A phenylalanine on one of the target's strands, next in sequence to a lysine, typifies this site on bacterial 50S ribosomal protein L33: aromatic rings lie among many positively charged side chains. The binder is an antibody Fv.

Target sequence: MIEFYDVKSRSKVKVPEANIVKKKTTRKTKSGATQTRYQFVAEYNGMKLFKFINEETFNKATDIKEGK

Starting design: VH: EVQLVESGGGLVQPGGSLRLSCAASGFTFSKFFMNWVRQAPGKGLEWVGEILSKAFDYTTHYAESVKGRFTISRDDSKNSLYLQMNSLKTEDTAVYYCARIEYSKLLTDAEDQETSPWGQGTTVTVSS VL: DIVMTQTPLSLSVTPGQPASISCKSSQSVELDENNIFLNWVLQKPGQSPQRLIYEASNRSSGVPDRFSGSGSGTDFTLKISRVEAEDVGVYYCMQQIKAGTFGQGTKLEIK

The predicted pose of the binder on its target:
């Protein structure tokens, strides 16, 4: 179970790892530097919930499927 | 250019009603949560309420001071946000801003969220 | 409801000197260390408010790097490393983990 934020209820909720994917996104900043961002993305009550995670958490989450 | 423009402010008697509008441009309005914030004369900022996007069923939340009297709505086809104010009190006298305040950790693309526009405000005066 | 308390409420600073503003919340405004629902907003004289800092420490686009935010949980700080005349105005912290709340504001003036 991983904790997310449900914005509809404005409360914390717990989501099973089976309903979570991890995501890695790379973008360029205005200065031209490369920025990598890591997220967990959960399916919860017909909504997608997101939270940022660090690279260590992303790499250690071996039992969570990587999403697109 | 990202812009928000409020309108519909004016003078109204206590117990009266007024509807404010906010016209949005320069961004994909339907993707964002929108907020109303007010500022009474000589006072600080007070959050009034929010309306979420279609993805969250247009859910609304309100400050306790306005709950039951104010209703926030939106029309994504017109890029417009509304505040219906009923049972107005002298304490509701303020400049009303529409704003995109919340950082969008709740969306997939943080780049769409790097700006945080506020309107210029519209003045509501509630007095006898 | 979450109460946001700012100190000081008024600050008078000689140009070029640092300034620091504290914001404390009555309850945690973070999901975790990577997901913090704390913003800083500046209202310059005669202008609409503008966001300076989001997620406690990230500068909004166009905000000079002399502004920095820090903190976690319930305790947050906005620092200006070298105050300039254009920095005058009222600074607010704001949370939106629950129904939104602003702090009382901190008025920054040049001495």
């Amino acid at each position: 179970m991983i904790e997310f934020y449900d914005v509809k209820s404005r409360s914390k909720v717990k989501v099973p790892e089976a309903n979570i994917v991890k995501k890695k996104t790379t973008r360029k900043t205005k200065s031209g530097a490369t920025q990598t961002r890591y997220q967990f993305v959960a399916e919860y009550n017909g909504m997608k919930l997101f939270k940022f995670i660090n690279e260590e958490t992303f790499n250690k989450a071996t039992d969570i499927k990587e999403g697109k | 250019e990202v812009q928000l423009v409020e309108s519909g402010g004016g003078l109204v008697q206590p117990g009266g009603s007024l509807r404010l509008s906010c016209a949005a441009s320069g961004f994909t309005f339907s993707k964002f949560f929108m907020n109303w914030v007010r500022q009474a004369p000589g006072k600080g900022l007070e959050w009034v309420g929010e309306i979420l996007s279609k993805a969250f069923d247009y859910t609304t939340h309100y400050a306790e001071s306005v709950k039951g009297r104010f209703t926030i709505s939106r029309d994504d086809s017109k890029n417009s946000l509304y505040l219906q104010m009923n049972s107005l009190k002298t304490e509701d006298t303020a400049v009303y801003y529409c704003a995109r305040i919340e950082y969008s950790k709740l969306l997939t693309d943080a780049e769409d969220q790097e700006t945080s526009p506020w309107g210029q405000g519209t003045t509501v005066t509630v007095s006898s | 409801d979450i109460v946001m308390t700012q100190t000081p409420l008024s600050l008078s600073v000689t140009p070029g000197q640092p300034a620091s503003i504290s914001c404390k919340s009555s309850q945690s405004v973070e999901l975790d260390e990577n997901n913090i629902f704390l913003n800083w907003v500046l209202q310059k004289p005669g202008q609409s408010p503008q966001r300076l800092i989001y997620e406690a420490s990230n500068r909004s686009s166009g905000v000079p790097d002399r502004f920095s935010g820090s903190g976690s949980g319930t305790d947050f700080t906005l620092k200006i490393s070298r105050v300039e005349a254009e920095d005058v105005g009222v600074y607010y912290c704001m949370q939106q983990i629950k129904a939104g709340t602003f702090g009382q504001g901190t008025k920054l003036e040049i001495k």

Every structure and binding effect described here is a computational prediction, not a measurement. Numbering runs sequentially along each chain, without an antibody numbering scheme. Each design is made from, and compared with, the best so far, called the working design.

## Design 1: heavy-chain A110W and Q113R

Both substitutions lie in CDR-H3, where Ala110 only grazes target Arg37 and Gln113 has no lasting target contact. With the pair in place, modelled binding rises.

Trp110 lies against target Thr25, Thr26, Arg27, Gln35, Thr36 and Arg37. Arg113 reaches target Phe52, though it also approaches the like charge of Arg37. A broad indole ring plausibly suits this strand surface and its arginines, but the design does not separate the two contributions. Both substitutions are carried forward.

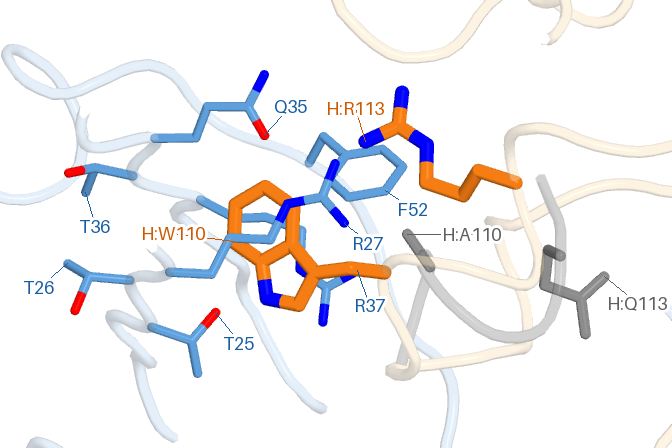
Heavy-chain A110W and Q113R, with old side chains gray, new ones orange, and target residues including Arg27, Arg37 and Phe52 blue. Here and below, any dashes link polar atoms that lie close in one sampled model; the text follows the consensus of the predictions, so the two can differ.

## Design 2: light-chain D32E

Asp32 in CDR-L1 forms a salt bridge with target Lys51, and D32E lengthens it by one methylene. The predicted effect on binding is negative.

Glu32 keeps the bridge but comes close to target Glu3, which light-chain Leu31 stops touching. Heavy-chain Arg113 also leaves target Phe52. The longer acid probably fits less well, and repulsion may add to the cost. Asp32 stays.

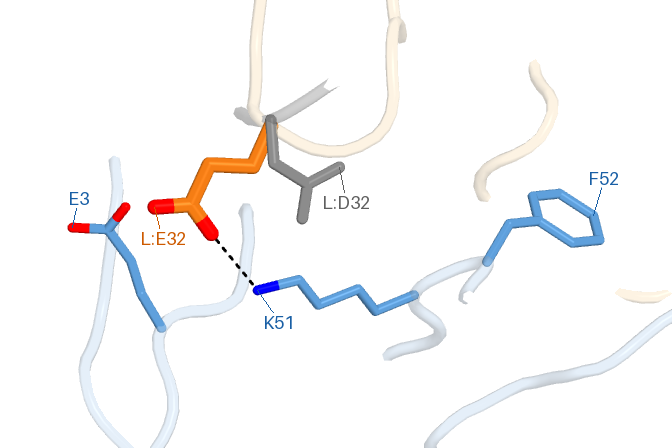
Light-chain D32E with target Glu3, Lys51 and Phe52.

## Design 3: light-chain N35I

Asn35, also in CDR-L1, rests against target Lys51 and Phe52 and hydrogen bonds to the Phe52 backbone. Predicted binding under N35I is impaired.

Ile35 makes no persistent target contact. Isoleucine is similar in size, but its side chain cannot hydrogen bond, so the loss of the amide is the likely cause. The working design keeps Asn35.

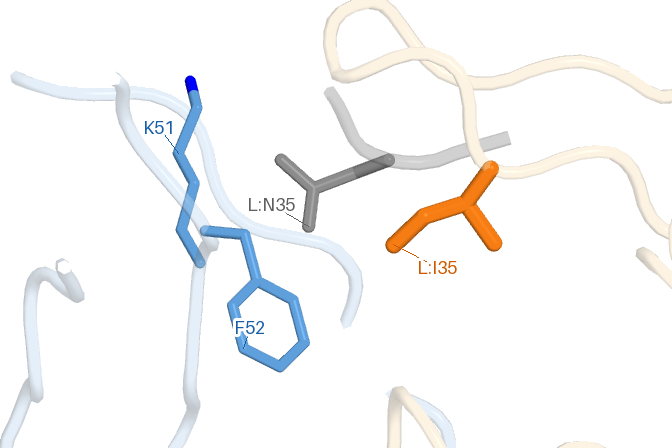
Light-chain N35I beside target Lys51 and Phe52.

## Design 4: heavy-chain F56I and W110Y

Phe56 in CDR-H2 touches target Val7, Lys8 and Met47, while Trp110 covers the target strands bearing Arg27 and Arg37. When F56I and W110Y are introduced, the modelled complex is weaker.

Ile56 keeps the same partners, whereas Tyr110 retains only Arg27. That points to the smaller ring at 110, although a cost from Ile56 cannot be excluded. Neither is kept.

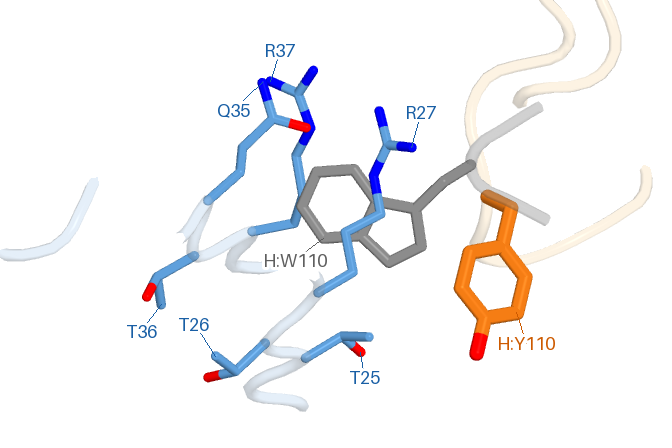
Heavy-chain W110Y with target Thr25 to Arg27 and Gln35 to Arg37.

## Design 5: heavy-chain S104V and W110R

Ser104 in CDR-H3 has no regular target partner, and Trp110 lies over target Arg27 and Arg37. Together, S104V and W110R are predicted to make the binder less potent than the working design.

Neither new side chain holds on to the target, and the binder shifts its pose. Arginine is probably unwelcome on an already positive patch, though Val104 might also alter the loop. Both are dropped.

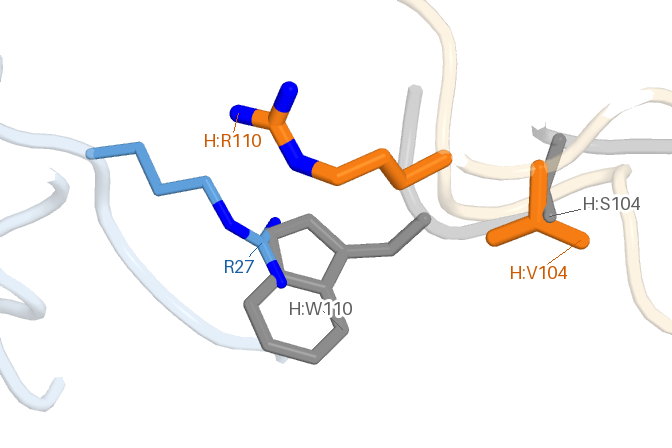
Heavy-chain W110R and S104V with target Arg27, the old binder laid onto the new pose.

## Design 6: light-chain E55H

Glu55 in CDR-L2 only brushes target Phe52. With E55H, binding drops in the model.

His55 has no stable target contact, and both heavy-chain Arg113 and light-chain Asn35 lose their packing against Phe52. Glu55 may help position the residues around that ring, or its charge may suit the basic target. It stays in place.

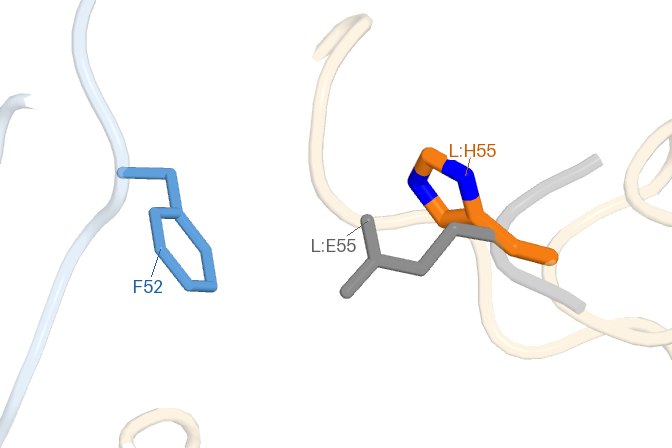
Light-chain E55H near target Phe52.

## Design 7: heavy-chain E102P and light-chain N34G

Glu102 in CDR-H3 forms a salt bridge with target Arg10, and Asn34 in CDR-L1 leans on target Phe52. The computed effect of E102P with N34G is negative.

Neither replacement keeps its contact, although heavy-chain Tyr103 picks up a hydrogen bond to Arg10. Proline restricts a backbone and glycine loosens it, so altered loop shapes may compound the losses. Either substitution could be responsible, and neither is retained.

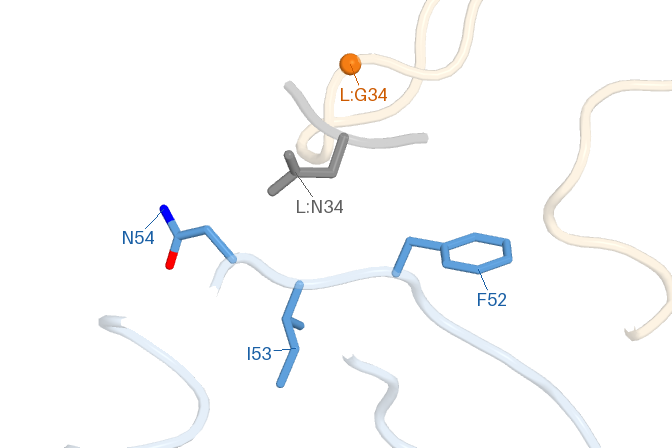
Light-chain N34G with target Phe52, Ile53 and Asn54.

## Design 8: heavy-chain L107Y and W110T

Leu107 in CDR-H3 skims target Arg37 and Gln39, beside the patch that Trp110 covers. Under L107Y and W110T, predicted binding is impaired.

Tyr107 finds target Tyr5 and Val7, but Thr110 makes no lasting contact, and packing around target Phe52 thins out. Threonine is probably too small to replace the indole, and the tyrosine may itself disturb the loop. The working design is unchanged.

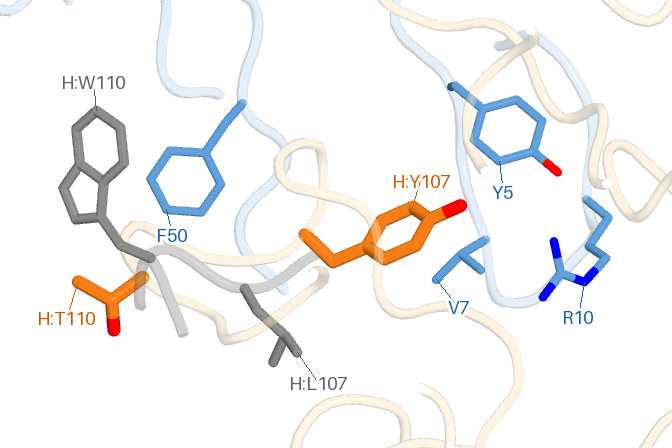
Heavy-chain W110T and L107Y with target Tyr5, Val7, Arg10 and Phe50, the old binder laid onto the new pose.

## Design 9: heavy-chain E50K

Glu50 in CDR-H2 pairs with target Arg10 in a salt bridge. When E50K reverses its charge, the predicted complex is far weaker.

The variant cannot be placed on the target reliably, so its contacts are unknown. The natural inference is that attraction to Arg10 has become repulsion. Glu50 stays.

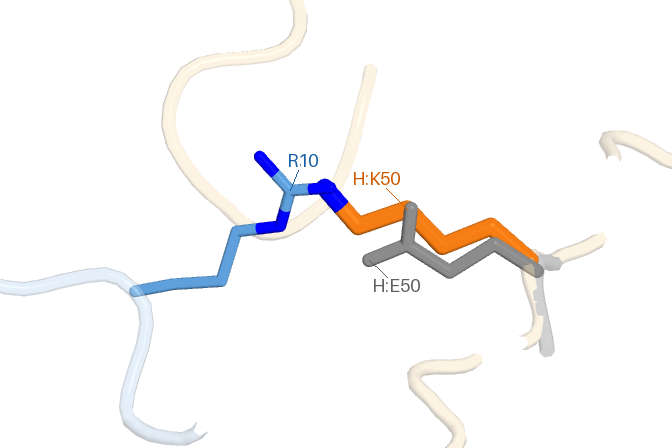
Heavy-chain E50K with target Arg10, the variant laid onto the earlier design's pose.

## Design 10: light-chain I97F

Ile97 in CDR-L3 sits against target Tyr5 and also makes a backbone hydrogen bond to it. I97F is expected to make the binder more potent than the working design.

Phe97 preserves both interactions and extends to target Lys12, while light-chain Gln96 and Lys98 gain contacts with target Arg10. The larger ring seems to fill space between Tyr5 and Lys12 without disturbing the backbone bond. I97F is carried forward.

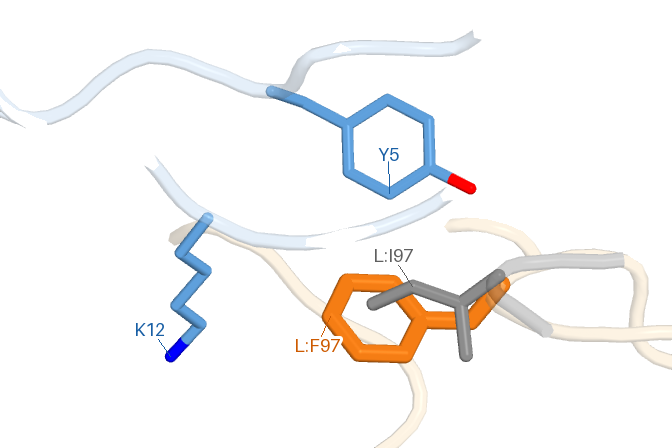
Light-chain I97F with target Tyr5 and Lys12.

## Design 11: heavy-chain K105F

In the working design, Lys105 of CDR-H3 makes only glancing contact with target Phe50. With K105F, computed binding rises.

Phe105 nestles among target Val7, Phe50 and Phe52 and makes a backbone hydrogen bond to target Gln39. Heavy-chain Tyr103 also settles against target Tyr5 and Val7. A ring likely suits this hydrophobic patch better than a charged chain, and removing a positive charge may help against so basic a target. K105F joins the working design.

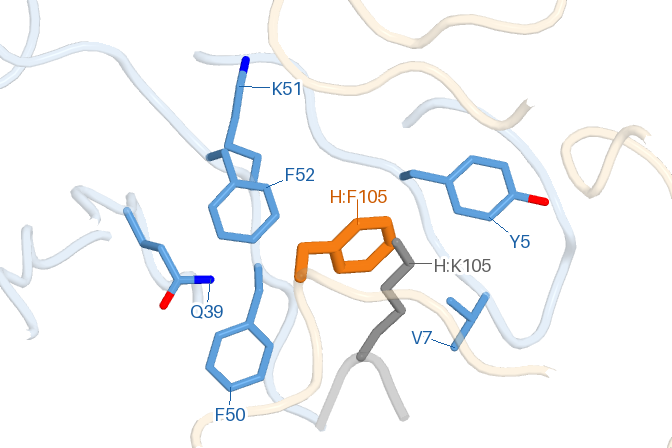
Heavy-chain K105F with target residues including Val7, Gln39, Phe50 and Phe52, the old binder laid onto the new pose.

## Design 12: heavy-chain R113M

Arg113 in CDR-H3 touches target Phe52 and lies near the positive charge of target Arg37. The predicted effect of R113M is roughly neutral.

Met113 merely grazes Arg37, so relief from repulsion may offset the lost Phe52 contact. This tolerance hints that Trp110 matters more in the first pair of substitutions. Arg113 is retained.

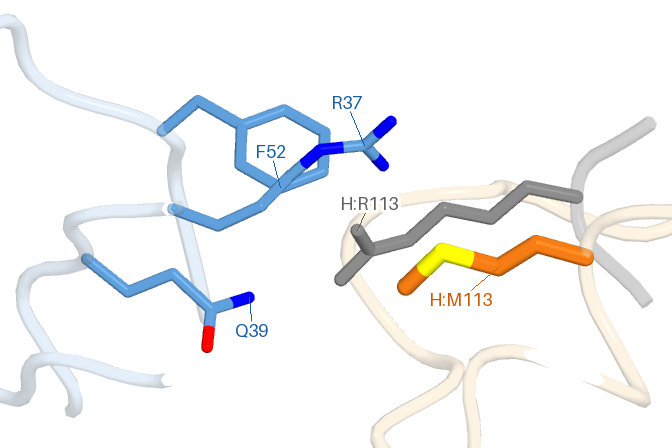
Heavy-chain R113M with target Arg37, Gln39 and Phe52.

## Design 13: light-chain D32E in a new background

Asp32 still bridges to target Lys51, now in a binder carrying both new phenylalanines. Modelled binding under D32E is severely impaired.

Glu32 keeps the salt bridge and also lies along Lys51, this time with no evident repulsion from target Glu3. The contacts do not explain so large a loss. Taken together, the two D32E designs suggest that side-chain length matters here, and Asp32 stays.

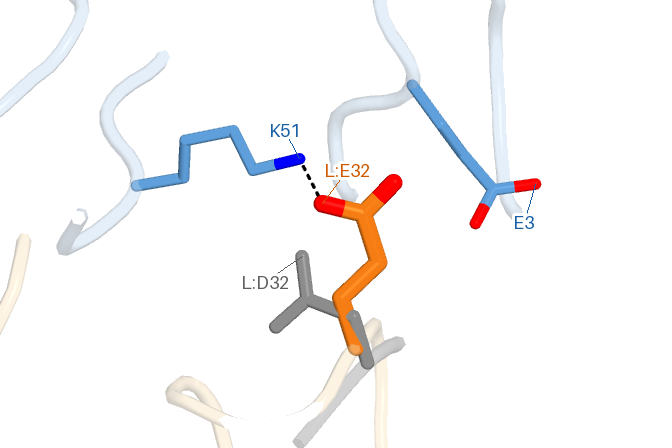
Light-chain D32E with target Glu3 and Lys51.

## Design 14: heavy-chain A55E

Ala55 in CDR-H2 is just within reach of target Met47. When A55E is introduced, the predicted complex is about as tight as before.

The glutamate finds no steady partner and probably faces solvent, where a charge costs little and earns little. Ala55 remains.

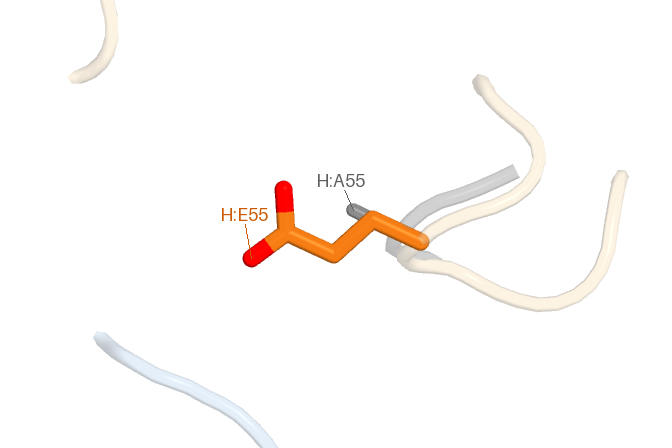
Heavy-chain A55E, with no target residue near enough to draw.

## Design 15: light-chain N34D

Asn34 in CDR-L1 contacts target Phe52, and N34D turns its amide into an acid. The binder is expected to be about as potent as the working design.

Asp34 keeps Phe52 and adds target Ile53. The two side chains have nearly the same shape, and the new charge forms no salt bridge, which may explain the tie. Asn34 is kept.

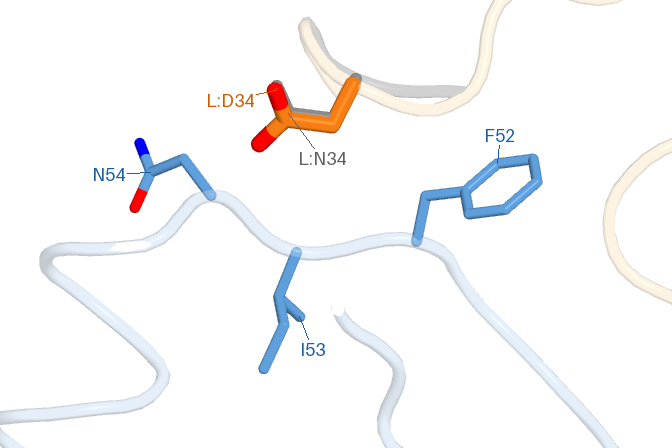
Light-chain N34D with target Phe52, Ile53 and Asn54.

## Design 16: light-chain A99Y

Ala99 in CDR-L3 lightly touches target Arg10. With A99Y, binding holds roughly steady in the model.

Tyr99 lies against Arg10 and makes a backbone hydrogen bond to it. These added contacts bring no clear gain, perhaps because they displace water from a well-solvated arginine. The substitution is not carried forward.

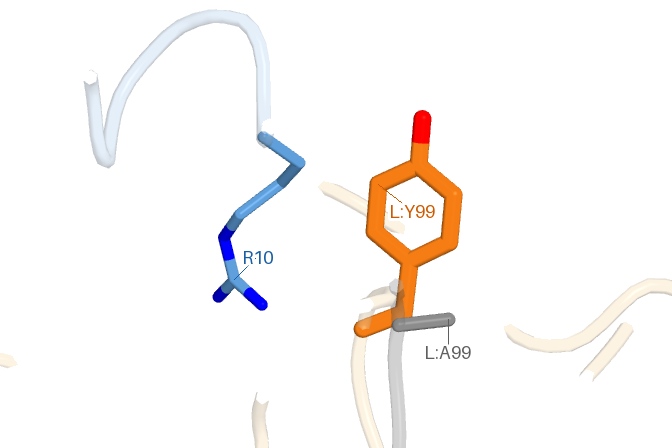
Light-chain A99Y beside target Arg10.

## Design 17: heavy-chain T59S

Thr59 in CDR-H2 now has only marginal contact with target Lys8. The computed effect of T59S is essentially neutral.

Ser59 meets Lys8 just as faintly, suggesting that the missing methyl group contributes little. Thr59 stays.

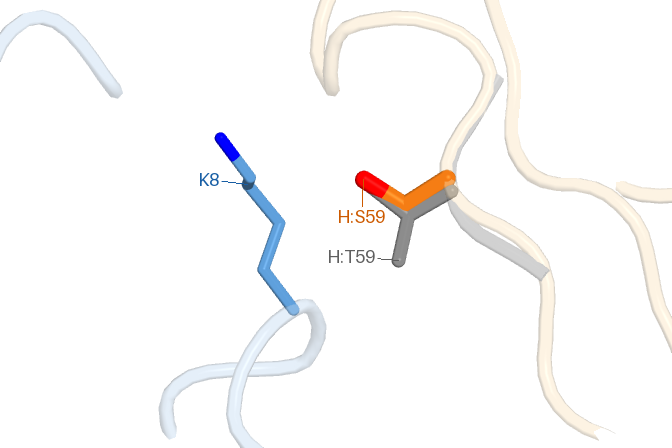
Heavy-chain T59S near target Lys8.

## What the target favors

The best overall is design 11, which combines heavy-chain K105F, A110W and Q113R with light-chain I97F. It is predicted to bind far better than the start, with a confidently modelled interface.

Final design: VH: EVQLVESGGGLVQPGGSLRLSCAASGFTFSKFFMNWVRQAPGKGLEWVGEILSKAFDYTTHYAESVKGRFTISRDDSKNSLYLQMNSLKTEDTAVYYCARIEYSFLLTDWEDRETSPWGQGTTVTVSS VL: DIVMTQTPLSLSVTPGQPASISCKSSQSVELDENNIFLNWVLQKPGQSPQRLIYEASNRSSGVPDRFSGSGSGTDFTLKISRVEAEDVGVYYCMQQFKAGTFGQGTKLEIK

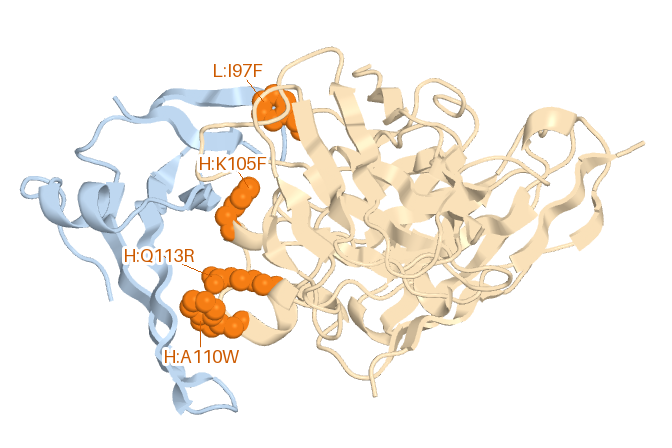
The whole final complex, with the target pale blue, the binder pale orange, and side chains that differ from the start as orange spheres.

The predictions favor aromatic side chains at three places. Heavy-chain Phe105 fits among target Val7, Phe50 and Phe52, and light-chain Phe97 meets target Tyr5 and Lys12. Heavy-chain Trp110 spans the target's Arg27 and Arg37 strands, although its evidence is less direct because every change there comes with a second substitution.

Around these rings, the predictions favor short, well-placed polar groups: light-chain Asp32 for target Lys51, and light-chain Asn35 for the backbone of target Phe52. They also favor keeping heavy-chain Glu50 and light-chain Glu55, even though neither is a steady contact in the final complex.

The changes to avoid, by the same predictions, are a positive charge at heavy-chain 50, a longer acid at light-chain 32, a hydrophobic replacement at light-chain 35, and probably a smaller or basic residue at heavy-chain 110. Heavy-chain Pro102 combined with light-chain Gly34 is also disfavored. Heavy-chain 55, 59 and 113 and light-chain 99 tolerate the single substitutions tried, as light-chain 34 tolerates aspartate, but none of these offers a clear predicted gain.